# Nanobody variants against a cyanobacterial GST C-terminal domain-containing protein

The target is a GST C-terminal domain-containing protein from Cyanobacteriota, and the sequence here may be just one domain of it. Its site is a patch of helices and neighboring loops that offers hydrophobic side chains alongside exposed backbone.

Target sequence: MEVKGGLFEILSKIKARPGLYIGRPSLSDLFIFLAGYKTARRELGIEPTVEEMRFYQEFHQFVEKKYNLHTSNAWAKIILLYCPDEKQGFERFFQLLEEFQQLGSQEIPADGIEDKEVIMSCVS

Starting nanobody (VHH): EVQLVESGGGLVQPGRSLTLSCAASGFSVSTSIMGWYRQAPGKQRELVAAIEGTTILYADSVKGRFTISRDNAKNSIYLQMNSLRPEDTALYYCAALWRDSPGRYWGQGTQVTVSS

Co-folded model of the target and the binder:
């Protein structure tokens, strides 16, 4: 089935026009939107693509490794913790997503003591 | 209703100490990420220290001088600030995040001024 508006297509649209899709550039609002998006597609029986499945299965661990923080809280809470506001959290999510997608199916580098400092200095 | 109320700020001389307190209501600090943030004039708010369970982290600029702690019975967190410097001058905020929160909750802030 050809499905237009898959996860990464809708994320691209939200990045470009957050007011239209989620009301404002807010990391917490984006996270809630994505939870609803995933739920709706599951209830409709729409199978995730390989790339979508990788995001759902691996993105949390990717964020934990980048920030050297292990928590049961969602990746949105980890990102928000280090950002001054929701707008910068929204922007940081897309920076991290791009990096995650460039890694393909590989794990992020092994945990290093300096990883969160490198991320903050390189990605800001 | 979720509330965070900071107290303990003030004017102090460099090298002195202060203890900030944050009393929480409407949620449990014991199961939350709790943090202290600060915002100096003209700068963005920045994380100073955070605590979740047994995990504690500090900004590099305060390591060895500041200590975050939690008292679950009083549903409160504290920030012990030692060896204060003029660059620690800022409005200090308590913040909370937890698994089901819609975002991050903020207190109103308490001013710390370190005058040389």
């Amino acid at each position: 089935m050809e499905v237009k508006g898959g996860l990464f297509e809708i994320l691209s649209k939200i990045k470009a026009r957050p007011g239209l899709y989620i009301g404002r550039p807010s990391l917490s609002d984006l996270f809630i939107f994505l939870a609803g998006y995933k739920t709706a597609r599951r209830e409709l029986g729409i199978e995730p693509t390989v790339e979508e499945m990788r995001f759902y299965q691996e993105f949390h661990q990717f964020v934990e490794k980048k920030y050297n923080l292990h928590t049961s809280n969602a990746w949105a809470k980890i990102i928000l913790l280090y950002c001054p506001d929701e707008k910068q959290g929204f922007e940081r999510f897309f920076q991290l997503l791009e990096e995650f997608q460039q890694l393909g199916s590989q794990e992020i580098p092994a945990d290093g003591i300096e990883d969160k400092e490198v991320i903050m200095s390189c990605v800001s | 209703e979720v509330q965070l109320v900071e107290s303990g700020g003030g004017l102090v001389q460099p090298g002195r100490s202060l203890t900030l307190s944050c009393a929480a209501s409407g949620f449990s600090v014991s199961t939350s990420i709790m943090g202290w943030y600060r915002q100096a004039p003209g700068k963005q708010r920045e994380l100073v220290a955070a605590i979740e369970g047994t995990t504690i982290l500090y900004a590099d600029s305060v390591k060895g001088r500041f200590t975050i702690s939690r008292d679950n019975a009083k549903n409160s967190i504290y920030l012990q600030m030692n060896s204060l410097r003029p660059e620690d001058t800022a409005l200090y905020y308590c913040a909370a995040l937890w698994r089901d929160s819609p975002g991050r909750y903020w207190g109103q802030g308490t001013q710390v001024t370190v005058s040389s």

Numbering is sequential along each chain and follows no antibody scheme. All structures and outcomes below are computed, and none has been checked by experiment. Each variant is made from and compared with the working design, the best so far.

1. What happens with I33L in the binder's CDR1 and E52N in CDR2? The variant ranks higher and becomes the working design. L33 keeps the contact with target L81 but loses the one with N73, while N52 hydrogen bonds to target T71 and N73, as the glutamate did. A shorter, neutral side chain may suit this polar loop, though neither mutation is tested alone.

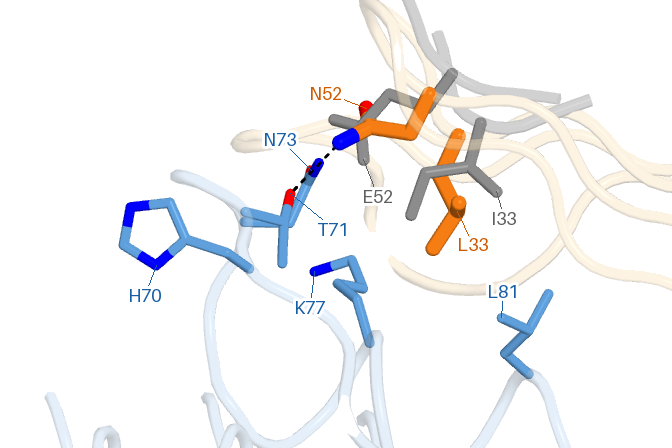
E52N and I33L near target T71, N73 and L81, with old side chains gray, new ones orange and target residues blue. Each close-up shows one of several predicted models, with close polar atoms joined by dashes; the text goes by what most predictions agree on, which may be fewer bonds.

2. How do A50R and L57M, both in CDR2, fare? They bring a large predicted loss. R50 keeps alanine's contact with target L81 and adds packing and a hydrogen bond with Y82, but position 57 trades packing against target L69 for a graze of Y82. Binder L47 also loses target L81, and binder N52 its bond to target T71, suggesting that the bulky arginine displaces its neighbors.

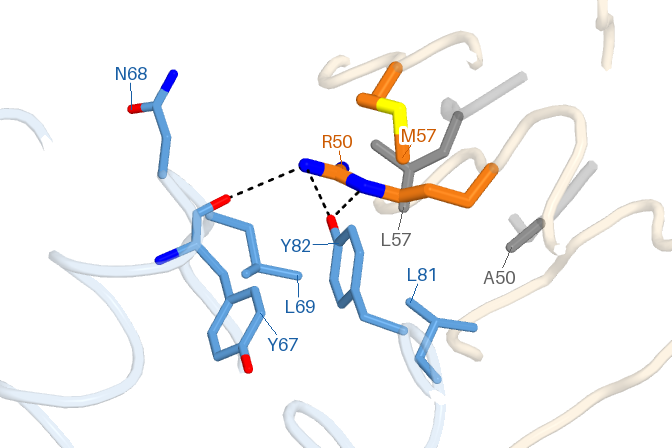
A50R and L57M near target L69, L81 and Y82.

3. What about A50F with R104N in CDR3? The variant ranks far lower, and its position on the target is uncertain. In the working design, A50 rests against target L81, while R104 lies against target L80 and hydrogen bonds to the backbone of L80, C83 and P84. Phenylalanine may crowd the first spot, and asparagine is probably too short to span the second.

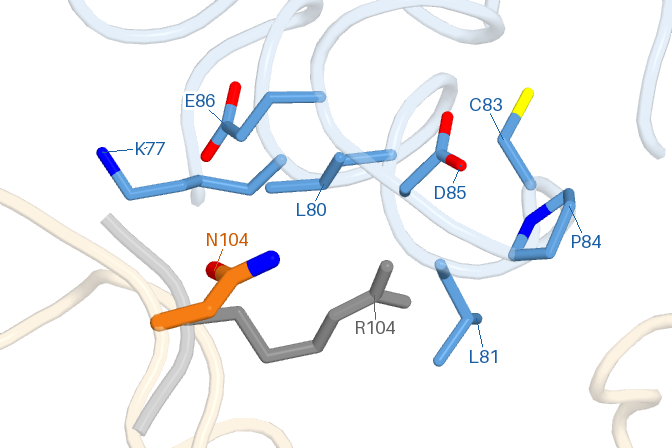
R104N, overlaid on the earlier pose, near target L80, C83 and P84.

4. What follows from L57V with R104M? Binding is predicted to weaken. M104 touches target P84, but its side chain cannot donate arginine's hydrogen bonds. V57 leaves target L69 and only brushes N68 and Y82. Binder Y37 and W106 gain contact with target P84, while binder L33 and L47 lose target L81. The new packing apparently does not cover the losses.

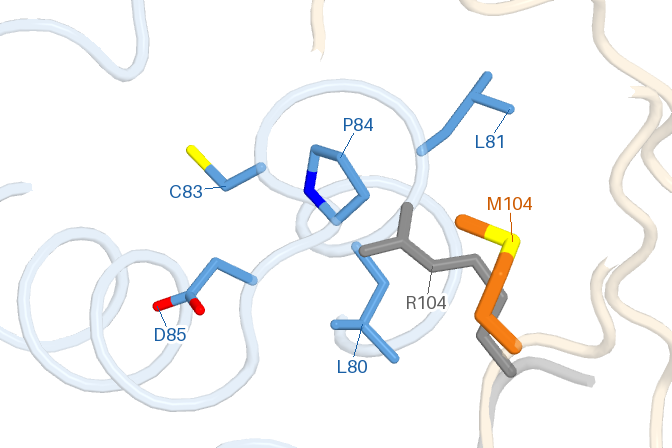
R104M near target L80, C83 and P84.

5. How does CDR3 respond to R99Q and R104V? The result is far inferior by the score, with no reliable placement of the binder. R99 had bonded to target N73 through its own backbone, which glutamine could in principle still do. Valine cannot replace the side-chain bonds of R104, making it the likelier cause.

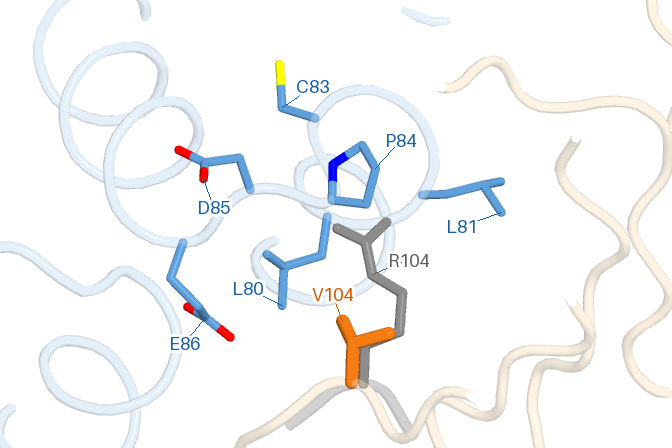
R104V beside target L80, C83 and P84.

6. What do two aromatic mutations in CDR3, L97F and R99Y, do? The modelled interface deteriorates. F97 keeps leucine's contacts with target K77, L80 and L81, but Y99 loses the backbone bond to target N73 and just skims K77. The loop seems to rearrange: a backbone bond to target K77 passes from binder S101 to W98, and binder P102 and G103 engage target I32 and S28, respectively.

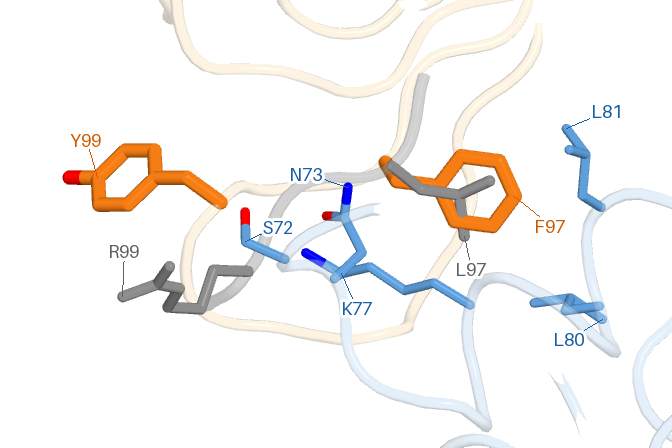
L97F and R99Y near target N73, K77, L80 and L81.

7. Where does A50I with R99T rank? It falls far below the working design and has no dependable binding geometry. A branched isoleucine may not fit where alanine met target L81, and threonine may alter the backbone that bonded to target N73. The two effects cannot be separated.

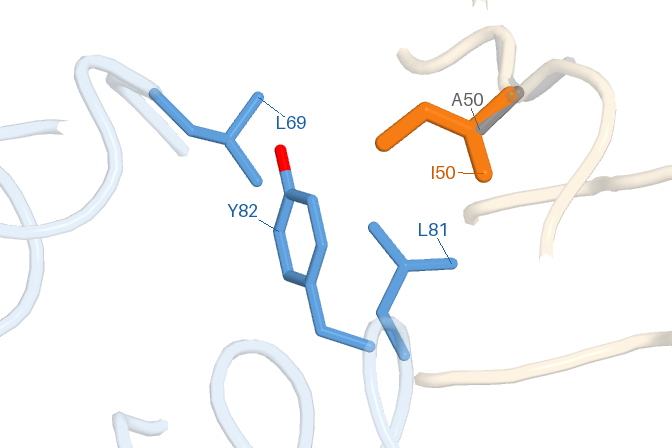
A50I, overlaid on the earlier pose, near target L69, L81 and Y82.

8. What if P102H in CDR3 accompanies R104V? The predicted loss is large, and the binder cannot be placed with confidence. P102 had only grazed target S28 and I32, so losing the arginine's bonds to the target backbone is the simpler explanation, although removing proline could also loosen the loop.

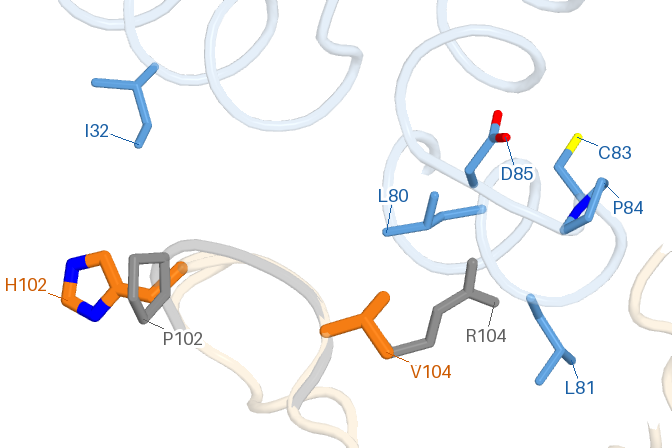
R104V and P102H, overlaid on the earlier pose, near target I32, L80 and P84.

9. How does N52D combine with R99Y? Binding is predicted to weaken greatly, and no trustworthy complex emerges. Aspartate puts a negative charge where N52 bonded to target T71 and N73, and removes the amide's hydrogen bond donor. Tyrosine may add to the problem by disturbing the backbone bond from position 99 to target N73.

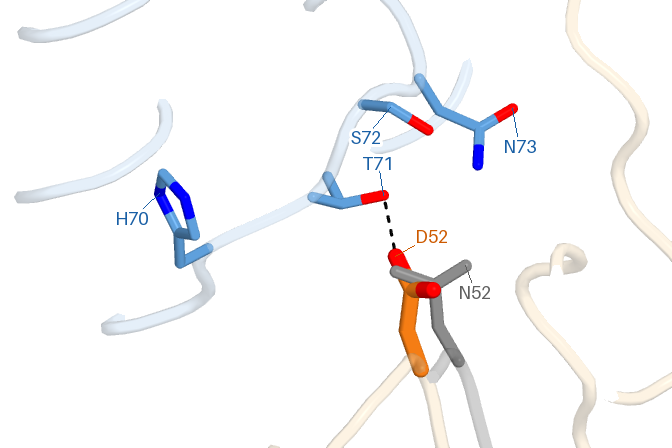
N52D near target H70, T71, S72 and N73.

10. What comes of the reversal L33I together with L97F? The ranking is about the same, and the working design stays. I33 regains target N73 while keeping L81, and F97 holds target K77 and L81 but loses L80. Both positions seem to tolerate hydrophobic swaps, which points tentatively to R99Y as the trouble in variant 6.

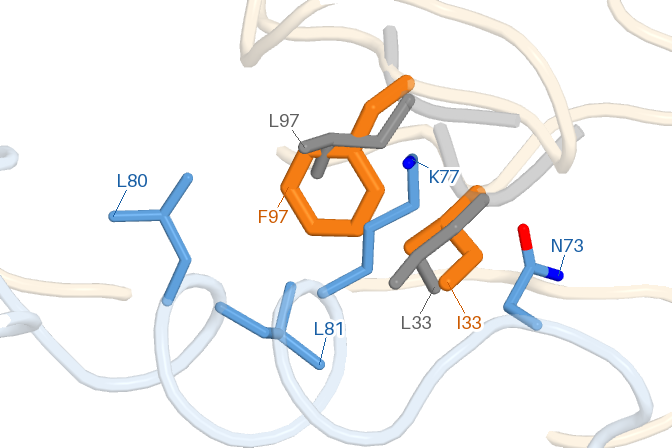
L97F and L33I near target N73, K77, L80 and L81.

11. What about smaller side chains, with L33S and L57V? The modelled interface deteriorates sharply. The binder shifts, with S33 bonding to the backbone of target L81 in place of leucine's packing, and V57 moving from target L69 to T71, N73 and L81. Binder Q44, L47 and N52 lose target P84, L81 and T71, respectively. A hydrogen bond appears to be a poor substitute for hydrophobic cover over target L81.

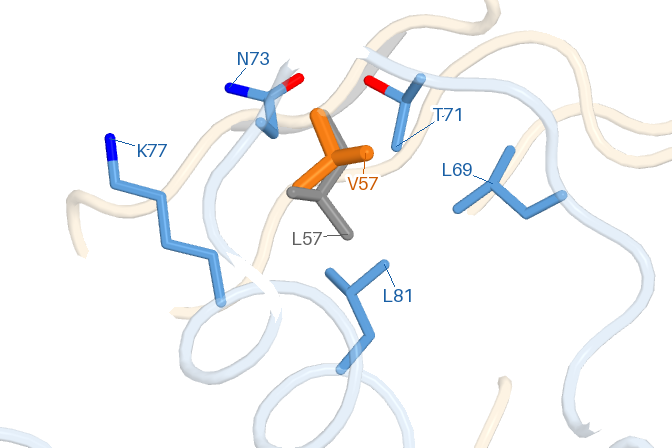
L57V near target L69, T71, N73 and L81, with the old binder overlaid on the new pose.

12. How do S32A in CDR1 and L57K fare? The variant is superior by the score and becomes the working design. Where leucine met target L69, K57 hydrogen bonds to the backbone of target Y67 and K116 and lies against Y82 and E117. Lysine's long stem and charged tip plausibly suit this mix. A32 only brushes target N73, where serine had no steady contact, but it may also help: binder T31 gains a backbone bond to target N73, and binder L33 gains target N73 and K77. Binder A50 loses its contact with target L81.

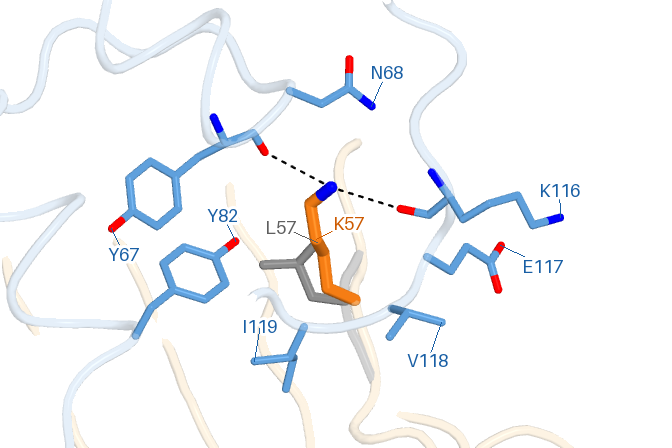
L57K near target Y67, Y82, K116 and E117, with the old binder overlaid on the new pose.

13. What does K57L with R104V give? It gives a large predicted loss, with the binding geometry unresolved. Both original side chains donated hydrogen bonds to the target backbone, and neither replacement can, so the binder probably loses two anchors at once.

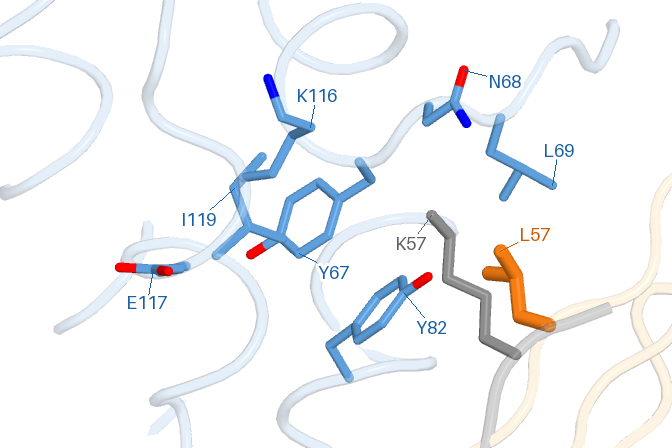
K57L near target Y67, Y82, K116 and E117.

14. How does L97Q pair with R99Y? The variant ranks far lower and cannot be positioned reliably. Glutamine brings a polar amide to where leucine nestled against target K77, L80 and L81. Variant 6 also carried Y99 and lost less with hydrophobic F97, which suggests a need for nonpolar packing, although the working designs differ.

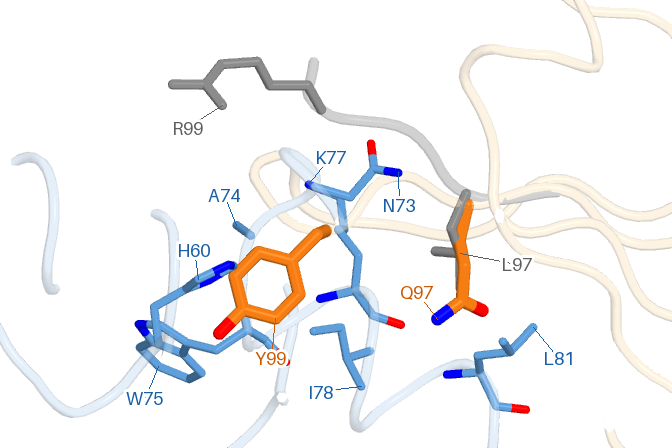
R99Y and L97Q, overlaid on the earlier pose, near target N73, K77 and L81.

15. What do two glycines, A59G in CDR2 and S101G in CDR3, do? They are predicted to weaken binding. G59 gives up a faint contact with target I119, while G101 retains the backbone bond to target K77. Binder A50 regains target L81, but binder L33, L47 and K57 lose target L81, I119 and Y82, respectively. Added flexibility may loosen this surrounding packing.

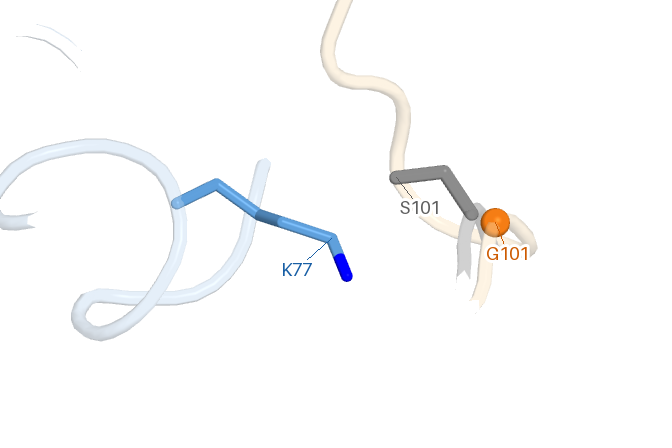
S101G beside target K77.

16. How about I56T and K57R in CDR2? The variant is inferior by the score. R57 still lies against target Y82 but lacks lysine's bonds and its contact with E117, and T56 loses a light touch on that same glutamate. Binder Y58 no longer pairs its backbone with target E117 and I119, and new contacts from binder A50 and W98 do not compensate. Positive charge alone seems insufficient at position 57, though I56T may share the blame.

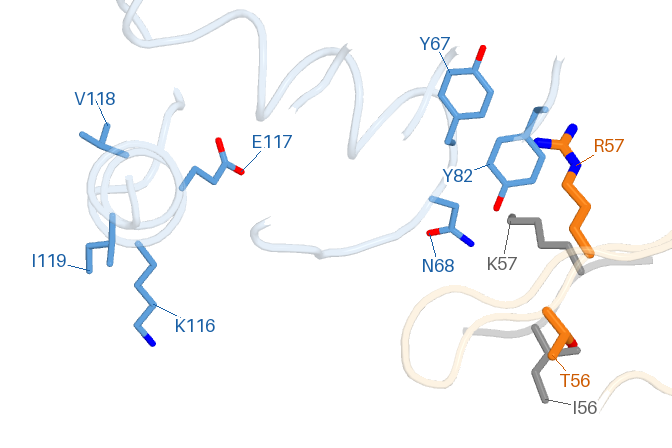
K57R and I56T near target Y67, Y82, K116, E117 and I119.

17. What results from R99H with R104E? The predicted loss is large, and the model leaves the complex uncertain. Glutamate cannot donate arginine's bonds to the backbone of target L80, C83 and P84, and nearby target D85 and E86 may repel it. Whether H99 keeps the bond to target N73 is unknown.

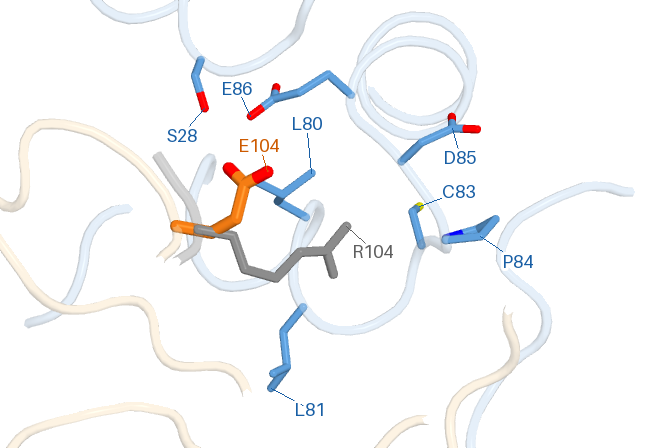
R104E, overlaid on the earlier pose, near target L80, C83, P84, D85 and E86.

18. How do G35K in CDR1 and A59L fare? The variant ranks far lower, with no convincing placement. G35 and A59 had only skimmed target L81 and I119, respectively. Those light contacts explain little directly, but both spots may lack room for a large side chain.

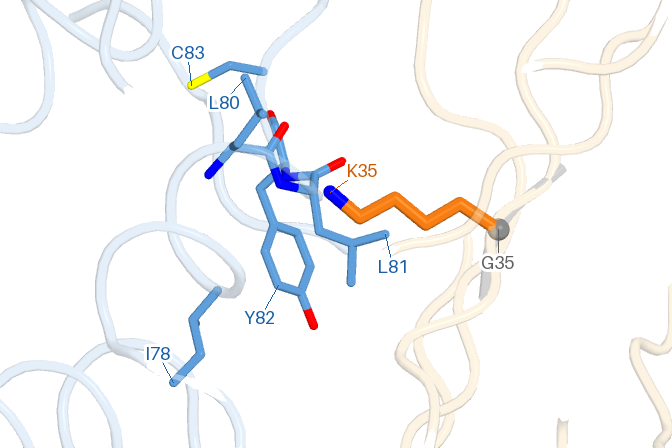
G35K, overlaid on the earlier pose, near target L80, L81 and Y82.

The best design overall is variant 12, which carries S32A, I33L, E52N and L57K. It ranks far higher than the start, and its interface is predicted with confidence.

Final sequence: EVQLVESGGGLVQPGRSLTLSCAASGFSVSTALMGWYRQAPGKQRELVAAINGTTIKYADSVKGRFTISRDNAKNSIYLQMNSLRPEDTALYYCAALWRDSPGRYWGQGTQVTVSS

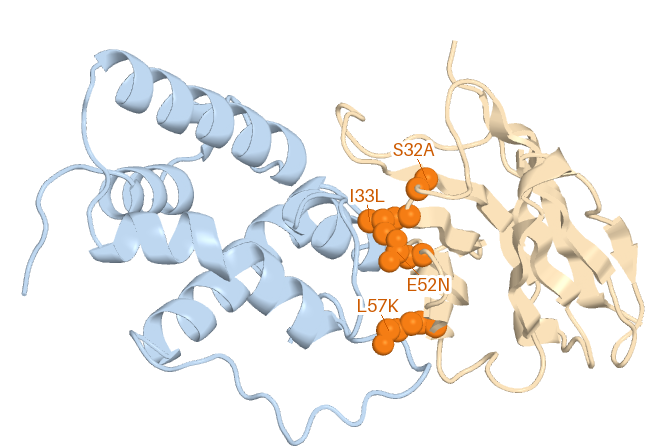
The whole final complex, with the target pale blue, the binder pale orange and side chains that differ from the start as orange spheres.

The predictions favor a hydrophobic center held between hydrogen-bonding anchors. Binder L33, L47 and L97 cover target L81, with isoleucine at 33 and phenylalanine at 97 tolerated together. Arginine at binder 104 bonds to the backbone of target L80, C83 and P84, and lysine at binder 57 to that of target Y67 and K116. A neutral amide at binder 52 meets target H70 and T71. The binder's own backbone contributes too: T31 and R99 bond to target N73, S101 to target K77, and Y58 to target E117 and I119.

Because the mutations come in pairs, the cautions are inferences. The predictions disfavor replacing binder R104, K57 or R99, placing polar residues at 33 or 97 or an acid at 52, adding bulk at 35, 50 or 59, and introducing glycines at 59 and 101.